# Nanobody substitutions against a Clostridium phage tail protein

The target is a phi13-family phage major tail protein from Clostridium.

Target sequence: MAEARKKQGCRSCMVAFWNEEGTEFLAPEPIKDLEELQYQYTYAEGNNYADNVQNIYVKKPTGANITLTFSDIKSKLAAKMLGKKNKKGGTTTNVKDQPPRVAILFQETYSDGSYENKVFYNVKLSMDENSNKTAGENIEFTSKTITGRALPFSNGTVDGDIDFSLDSADPDVDTNKLQKFFEKVRFLDEEVA

Starting nanobody, numbered sequentially like the target: QVQLVETGGGLVQPGGSLRLSCTASPFSINFGSMNWVRQAPGKGLEWLSRIASIMGITKYADSVKGRFTISRDNAKNTLYLQMNSLQPDDTAVYFCARVQYDPNKKREAADSWGQGTQVTVSS

Predicted starting complex, target first:
């Protein structure tokens, strides 16, 4: 009896920044020292009405919570992702720090050898490094963690998209876009040669 | 239900080697960081090594660096610890653990532990 495929992990994790004008994404860059990527969609519940009669229950996605776990987070890239100044290995925590909006790209792999390429378009990240040992814990597994929110994204091409994904197991998948997924931030209606 | 099962422990003479295995189910060993931890008689837990889920980055405690090697085999869903140049103070119960960020605790925490395997190094 065949079993459903199971997630095996994440790889090819990348970040894409906006250009200075805020008009397009720059080329994605690998996220070095990343140990783990987790995400969880968030929802708001609502009802859809027709002619003042409730006829369907709707669970509307509002975004996703994202967690990035690093072995070390003193790199120039990590500082840029948090909107911090970095000079010759030095960083500051400043009350004026403004994390930029970024896209986060990654591949989820599955037990059958298939994979899903994903991007969250509009992510803001912040450092929330409170490593507290609770009563009864015998060991601390502290790594550095950056958390954030993926929010709906809109531009001239998309309106309200939180993410976009392509599944290698889908027989109808756009194979050119799947193969070139990590070269730039991709969109559903984009044509790729 | 998450299960981690360690094997490969035993009795070895000083200077000897052992390879420990930790098989995971139903989750992939690429899901969360995988860690080796030991507990010597009468002592607390000592973190030894981890391998990250992304890019396979490894880290080691100073006490085992150069002697122990963490690795994984994704096809077999198995984590390994190759232990060389074993000494009597390496005698302990060895555990594997999956570690992830716990949003409730706002820190990394082990969410799964194996039952442990005994390693005894004696002359």
């Amino acid at each position: 009896m065949a079993e459903a495929r199971k997630k095996q992990g994440c790889r090819s994790c990348m970040v894409a920044f906006w250009n200075e004008e805020g008009t397009e994404f720059l080329a994605p860059e690998p996220i070095k020292d990343l140990e783990e990527l987790q995400y969880q969609y968030t929802y708001a519940e609502g009802n859809n009405y027709a002619d003042n009669v409730q006829n369907i229950y709707v669970k509307k996605p509002t975004g996703a919570n994202i967690t990035l776990t690093f072995s070390d987070i003193k790199s120039k890239l990590a500082a840029k992702m948090l909107g911090k100044k970095n000079k010759k290995g030095g960083t500051t925590t400043n009350v004026k720090d403004q994390p930029p909006r970024v896209a986060i790209l990654f591949q989820e792999t599955y037990s059958d050898g298939s994979y899903e390429n994903k991007v969250f378009y509009n992510v803001k990240l912040s450092m929330d490094e409170n490593s507290n040992k609770t009563a009864g814990e015998n060991i601390e597994f502290t790594s550095k963690t950056i958390t954030g929110r993926a929010l709906p994204f809109s531009n001239g091409t998309v309106d309200g998209d939180i993410d976009f994904s392509l599944d290698s197991a889908d027989p109808d998948v756009d194979t050119n876009k799947l193969q070139k997924f990590f070269e730039k931030v991709r969109f559903l209606d984009e044509e790729v040669a | 239900q998450v299960q981690l099962v360690e094997t490969g422990g035993g009795l070895v003479q000083p200077g000897g080697s052992l390879r420990l295995s930790c098989t995971a189910s139903p989750f992939s060993i690429n899901f969360g960081s995988m860690n080796w931890v030991r507990q010597a008689p009468g002592k607390g837990l000592e973190w030894l090594s981890r391998i990250a889920s992304i890019m396979g980055i490894t880290k080691y405690a100073d006490s085992v660096k150069g002697r122990f090697t963490i690795s994984r085999d994704n096809a077999k869903n198995t984590l390994y610890l190759q232990m060389n140049s074993l000494q009597p103070d390496d005698t302990a119960v060895y555990f594997c653990a999956r570690v992830q960020y716990d949003p409730n605790k706002k820190r990394e925490a082990a969410d799964s532990w194996g039952q442990g395997t005994q390693v005894t190094v004696s002359s």

All structures and binding effects here come from computed models of the complex, not from measurements.

## S28->T/K59->N

Problem: How does the starting nanobody respond to S28->T/K59->N, in CDR1 and CDR2?

Solution: The pair is predicted to weaken binding. Binder S28 originally rests against target Q8, while binder K59 touches target S71 and hydrogen-bonds to its backbone. The mutant cannot be placed reliably, so its contacts are unknown and neither substitution can be singled out.

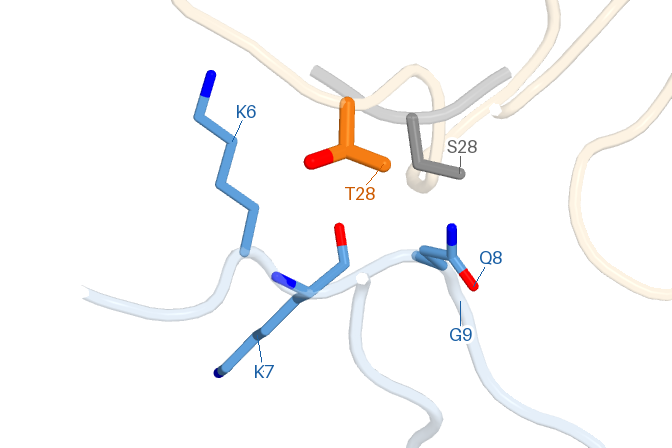
S28->T beside target K7 and Q8, with the old side chain gray, the new one orange and target residues blue. Only one of the repeated predictions is pictured each time, with dashes for its possible hydrogen bonds; the description keeps to bonds found in a majority of the models.

## P103->F

Problem: What does P103->F do in CDR3?

Solution: It is predicted to strengthen binding and is carried forward. The proline has no stable contact, whereas phenylalanine lies against target strand residues Q38, Y39, Q40, N65 and T67. Covering this surface with a broad ring probably outweighs losses elsewhere, including the hydrogen bond from binder Q100 to target Q38.

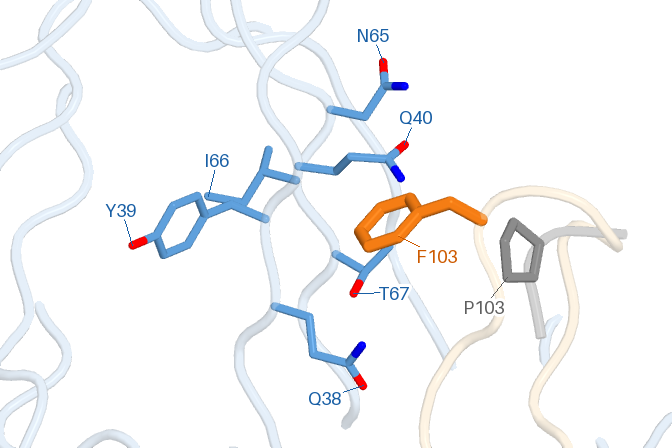
P103->F with target Q38 to Q40 and N65 to T67.

## S53->A

Problem: How does S53->A, in CDR2, compare with the best design so far?

Solution: Predicted binding is much weaker, so serine stays. Binder S53 hydrogen-bonds to the backbone of target E35 and to target E36. Alanine lacks the hydroxyl, which may explain the loss, although the mutant's position is too uncertain to confirm this.

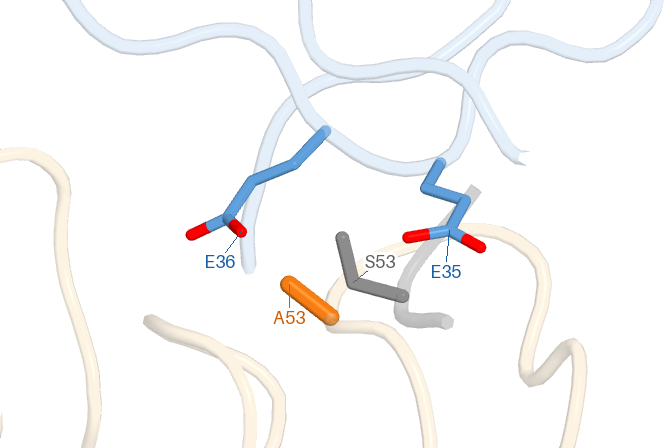
S53->A beside target E35 and E36.

## M55->R

Problem: What follows from M55->R in CDR2?

Solution: This substitution is predicted to strengthen binding, and it joins F103 in the best design so far. Methionine makes no consistent contact, and arginine only grazes target I31, K32 and D33. Binder N30 also gains contact with target Q8. Attraction to the acidic D33 is plausible, but such light contact leaves the cause open.

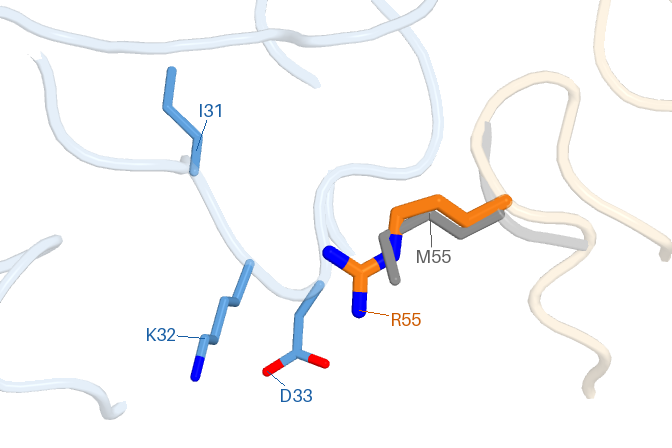
M55->R near target I31, K32 and D33.

## Y101->E

Problem: What happens when Y101->E puts an acid in CDR3?

Solution: A large loss of binding is predicted, and tyrosine is retained. Binder Y101 sits against target T67, T145 and T147, with its backbone hydrogen-bonded to target Q38. No dependable arrangement emerges for the mutant. Presumably a charged, flexible side chain cannot replace a ring on this threonine patch.

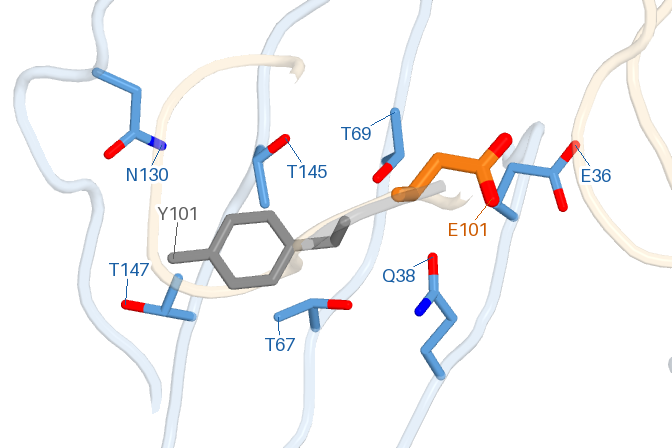
Y101->E laid onto the earlier design's pose, with target Q38, T67, T145 and T147.

## F31->D/I54->H

Problem: How does F31->D/I54->H, spanning CDR1 and CDR2, fare?

Solution: The mutant is predicted to bind more weakly and is set aside. Binder D31 keeps the phenylalanine's contact with target K7 but brings negative charge near target E36. Binder H54 preserves the backbone pairing with target E35 and adds a hydrogen bond to the target's L34 backbone, while trading contacts with C10 and E36 for R11. Either charge repulsion or altered packing could be responsible.

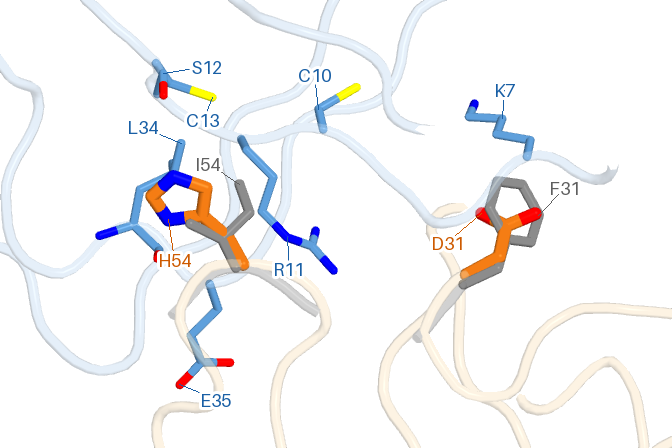
F31->D/I54->H with target K7, C10, R11, L34 and E35.

## N35->W/R50->Q

Problem: What is the effect of N35->W/R50->Q, in CDR1 and CDR2?

Solution: Together they are predicted to weaken binding sharply, and neither is kept. Beforehand, binder N35 touches target F141 and binder R50 forms a salt bridge with target E35. The mutant's placement is unreliable. Glutamine removes the positive charge and tryptophan may crowd the interface, but their effects cannot be separated.

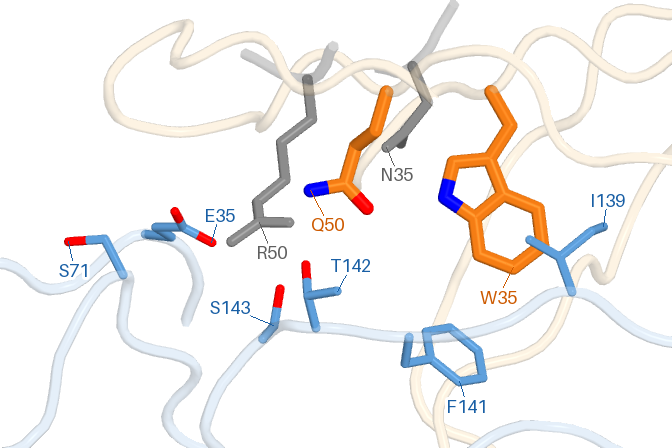
N35->W/R50->Q with target E35, I139, F141 and S143.

## R50->L/I54->E

Problem: What comes of R50->L/I54->E, both in CDR2?

Solution: Modelled binding falls far below that of the best design so far. Leucine cannot reproduce the salt bridge to target E35. Glutamate puts an acid where binder I54 nestles against target C10, L34, E35 and E36. Both changes plausibly suit this acidic stretch poorly, though there is no trustworthy model of the new contacts.

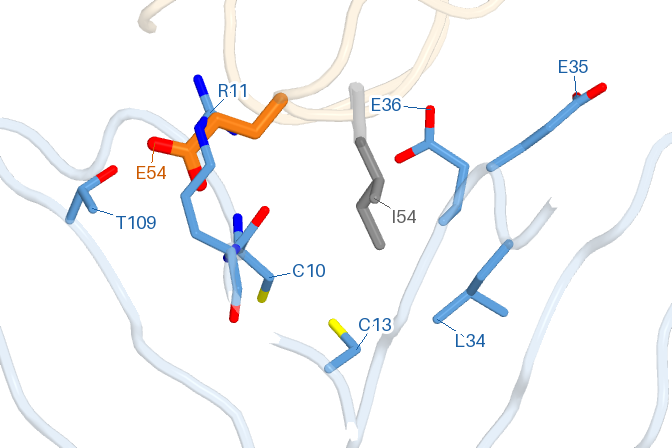
I54->E laid onto the earlier design's pose, with target C10, L34, E35 and E36.

## S28->E/A110->W

Problem: How does S28->E/A110->W, in CDR1 and CDR3, affect binding?

Solution: The combination is predicted to weaken it greatly and is dropped. Binder E28 still touches target Q8, and binder W110 reaches target T134 where alanine has no regular partner. However, hydrogen bonds from the binder's P26 backbone to target K6 and from binder E108 to target S143 disappear. The larger side chains may shift the fit, at a cost that the added packing does not repay.

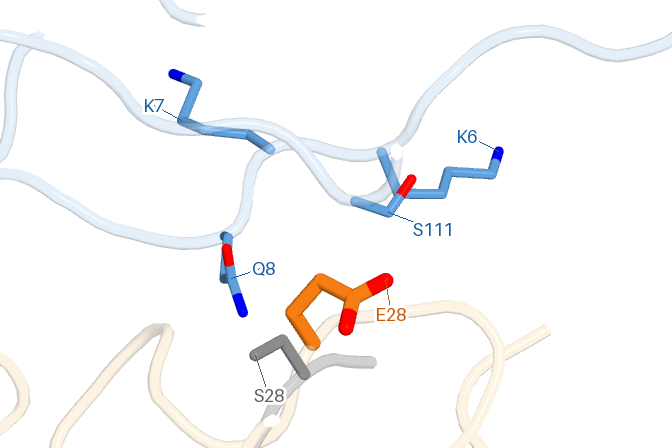
S28->E beside target K6, K7 and Q8.

## V99->L

Problem: What does the extra carbon of V99->L do in CDR3?

Solution: Weaker binding is predicted, so valine remains. Both side chains contact target F141, but the mutant loses the hydrogen bond from binder E108 to target S143. Leucine may nudge the target loop that carries both partners.

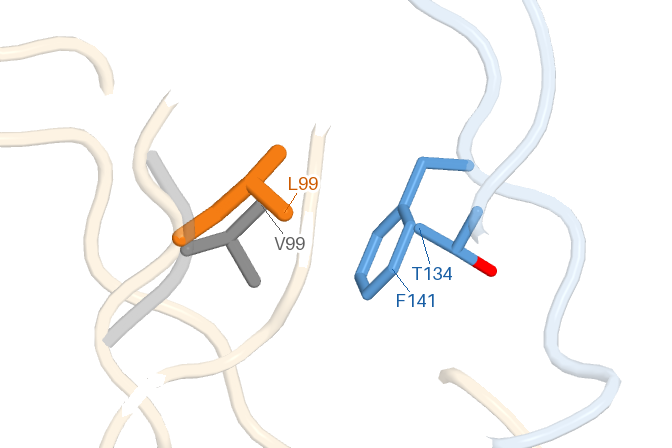
V99->L with target T134 and F141.

## K59->L/R107->Y

Problem: Where does K59->L/R107->Y, in CDR2 and CDR3, leave the design?

Solution: This pair is predicted to weaken binding and is not adopted. Binder K59 rests on target S71, whereas leucine only brushes S71 and T142. Binder R107 contacts target S131 and T134 and hydrogen-bonds to the K133 backbone, while tyrosine simply leans on K133. Contact thins at both sites, so either could contribute.

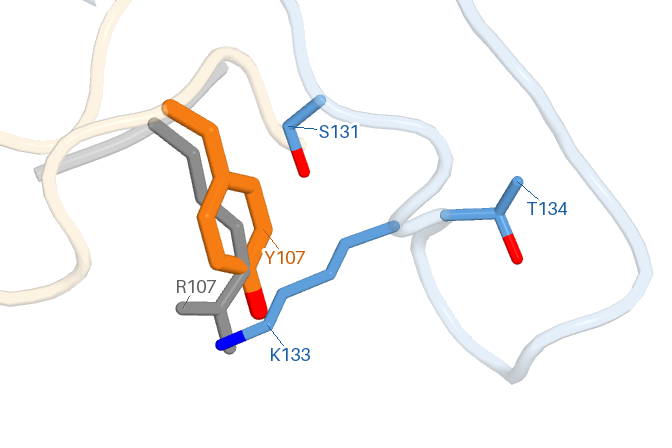
R107->Y beside target S131, K133 and T134.

## F31->Y/E108->L

Problem: What results from F31->Y/E108->L, in CDR1 and CDR3?

Solution: The pair is predicted to strengthen binding greatly, and both substitutions are carried forward. Binder Y31 keeps contact with target K7 and adds Q8. Binder L108 gives up the glutamate's hydrogen bonds to target S143 and T145 and settles against T69. New hydrogen bonds link binder N30 to the target's Q8 backbone and binder R50 to target S143. Better packing and a lower cost of burying charge may both help, but neither substitution is tested alone.

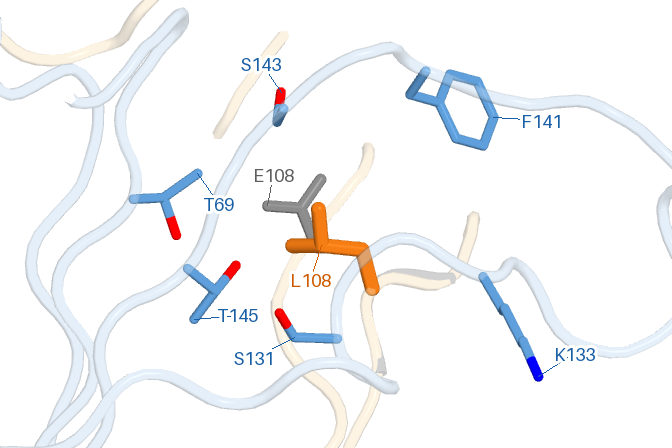
E108->L with target T69, S143 and T145.

## I54->K

Problem: How does a positive charge fare in CDR2 with I54->K?

Solution: Predicted binding drops steeply, and isoleucine stays. Binder I54 packs against target L34, E35 and E36 and pairs backbones with E35. Lysine loses all of this and instead touches target R11, itself positive. CDR1 hydrogen bonds to target K6 and Q8 also vanish, suggesting that the nonpolar isoleucine helps seat the wider interface.

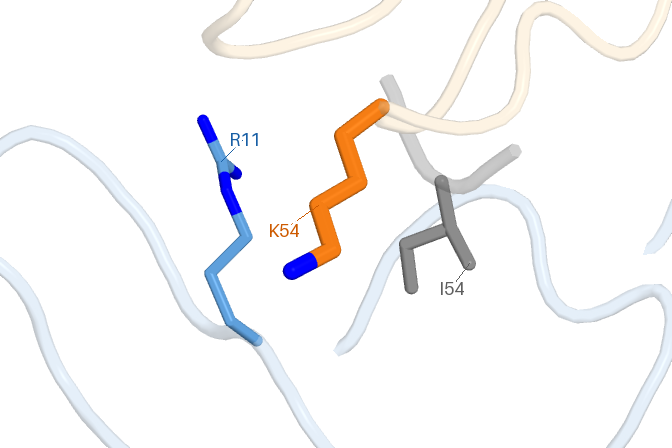
I54->K near target R11, with the old binder laid onto the new pose.

## S53->K

Problem: What about S53->K, one position earlier?

Solution: It is predicted to weaken binding, so serine is kept. Lysine retains the backbone pairing with target E35, touches target G9 and C10, and forms a salt bridge with target E36. Yet the backbone hydrogen bonds from binder positions 33 and 53 to E36 are lost, as is the bond from binder N30 to target Q8. The salt bridge apparently does not make up for the disturbed network.

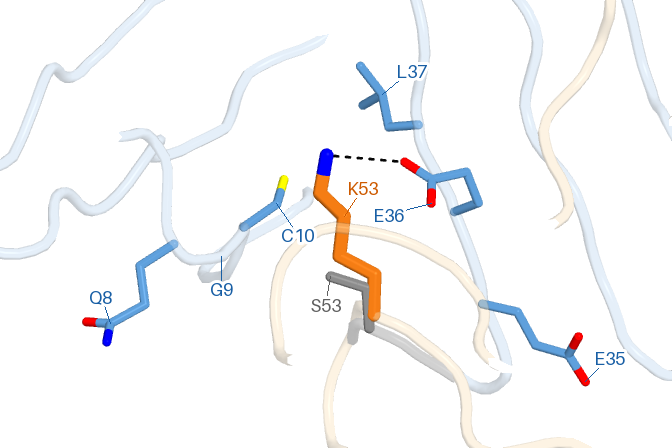
S53->K with target G9, C10, E35 and E36.

## S28->T

Problem: What does S28->T do by itself in CDR1?

Solution: The mutant is predicted to bind less well than the best design so far. Threonine touches target Q8 as serine does, and binder S53 even gains a hydrogen bond to target E36. The contacts do not explain this result.

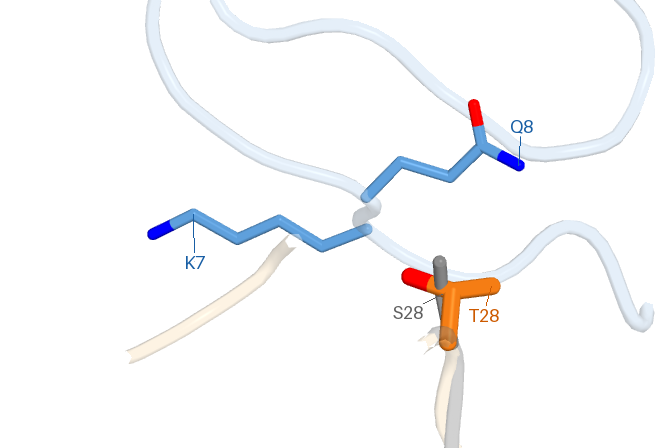
S28->T beside target K7 and Q8.

## F31->Y/M55->R/P103->F/E108->L

The best design overall carries these four substitutions and is predicted to bind far more strongly than the starting nanobody.

Final sequence: QVQLVETGGGLVQPGGSLRLSCTASPFSINYGSMNWVRQAPGKGLEWLSRIASIRGITKYADSVKGRFTISRDNAKNTLYLQMNSLQPDDTAVYFCARVQYDFNKKRLAADSWGQGTQVTVSS

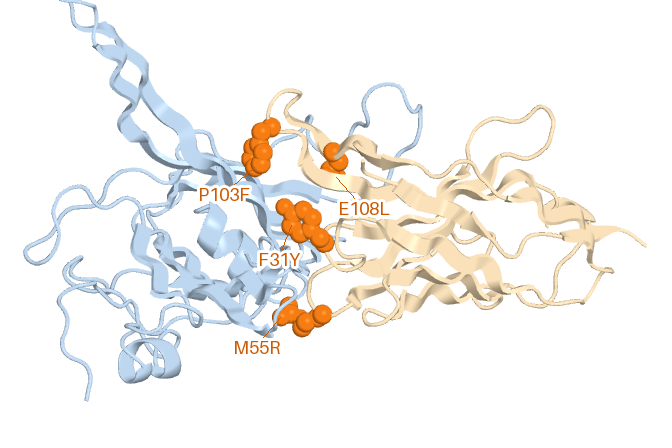
The final complex, with the target pale blue, the binder pale orange and side chains that differ from the start as orange spheres.

The predictions favor a binder whose CDR2 pairs backbones with the target strand at E35. That loop prefers a small hydroxyl side chain at 53, nonpolar isoleucine at 54 and arginine over methionine at 55. Binder R50 supplies a salt bridge to target E35, though its replacements are tested only in pairs.

In CDR3, the models favor aromatic rings at 101 and 103, covering the target strands around Q38 and T67, and compact valine at 99 against target F141. Binder Y31 and L108 are favored together, against target K7 and Q8 and target T69 respectively. Hydrophobic framework residues V37, L45, W47 and W113 cover target I139 and F141, but are not varied here.

The predictions argue against alanine or lysine at binder position 53, lysine at 54, glutamate at 101, and even the small enlargements to threonine at 28 and leucine at 99. Target E35 and E36 are acidic, but the models favor preserving the hydrogen bonds and packing along that strand over adding a lysine beside them.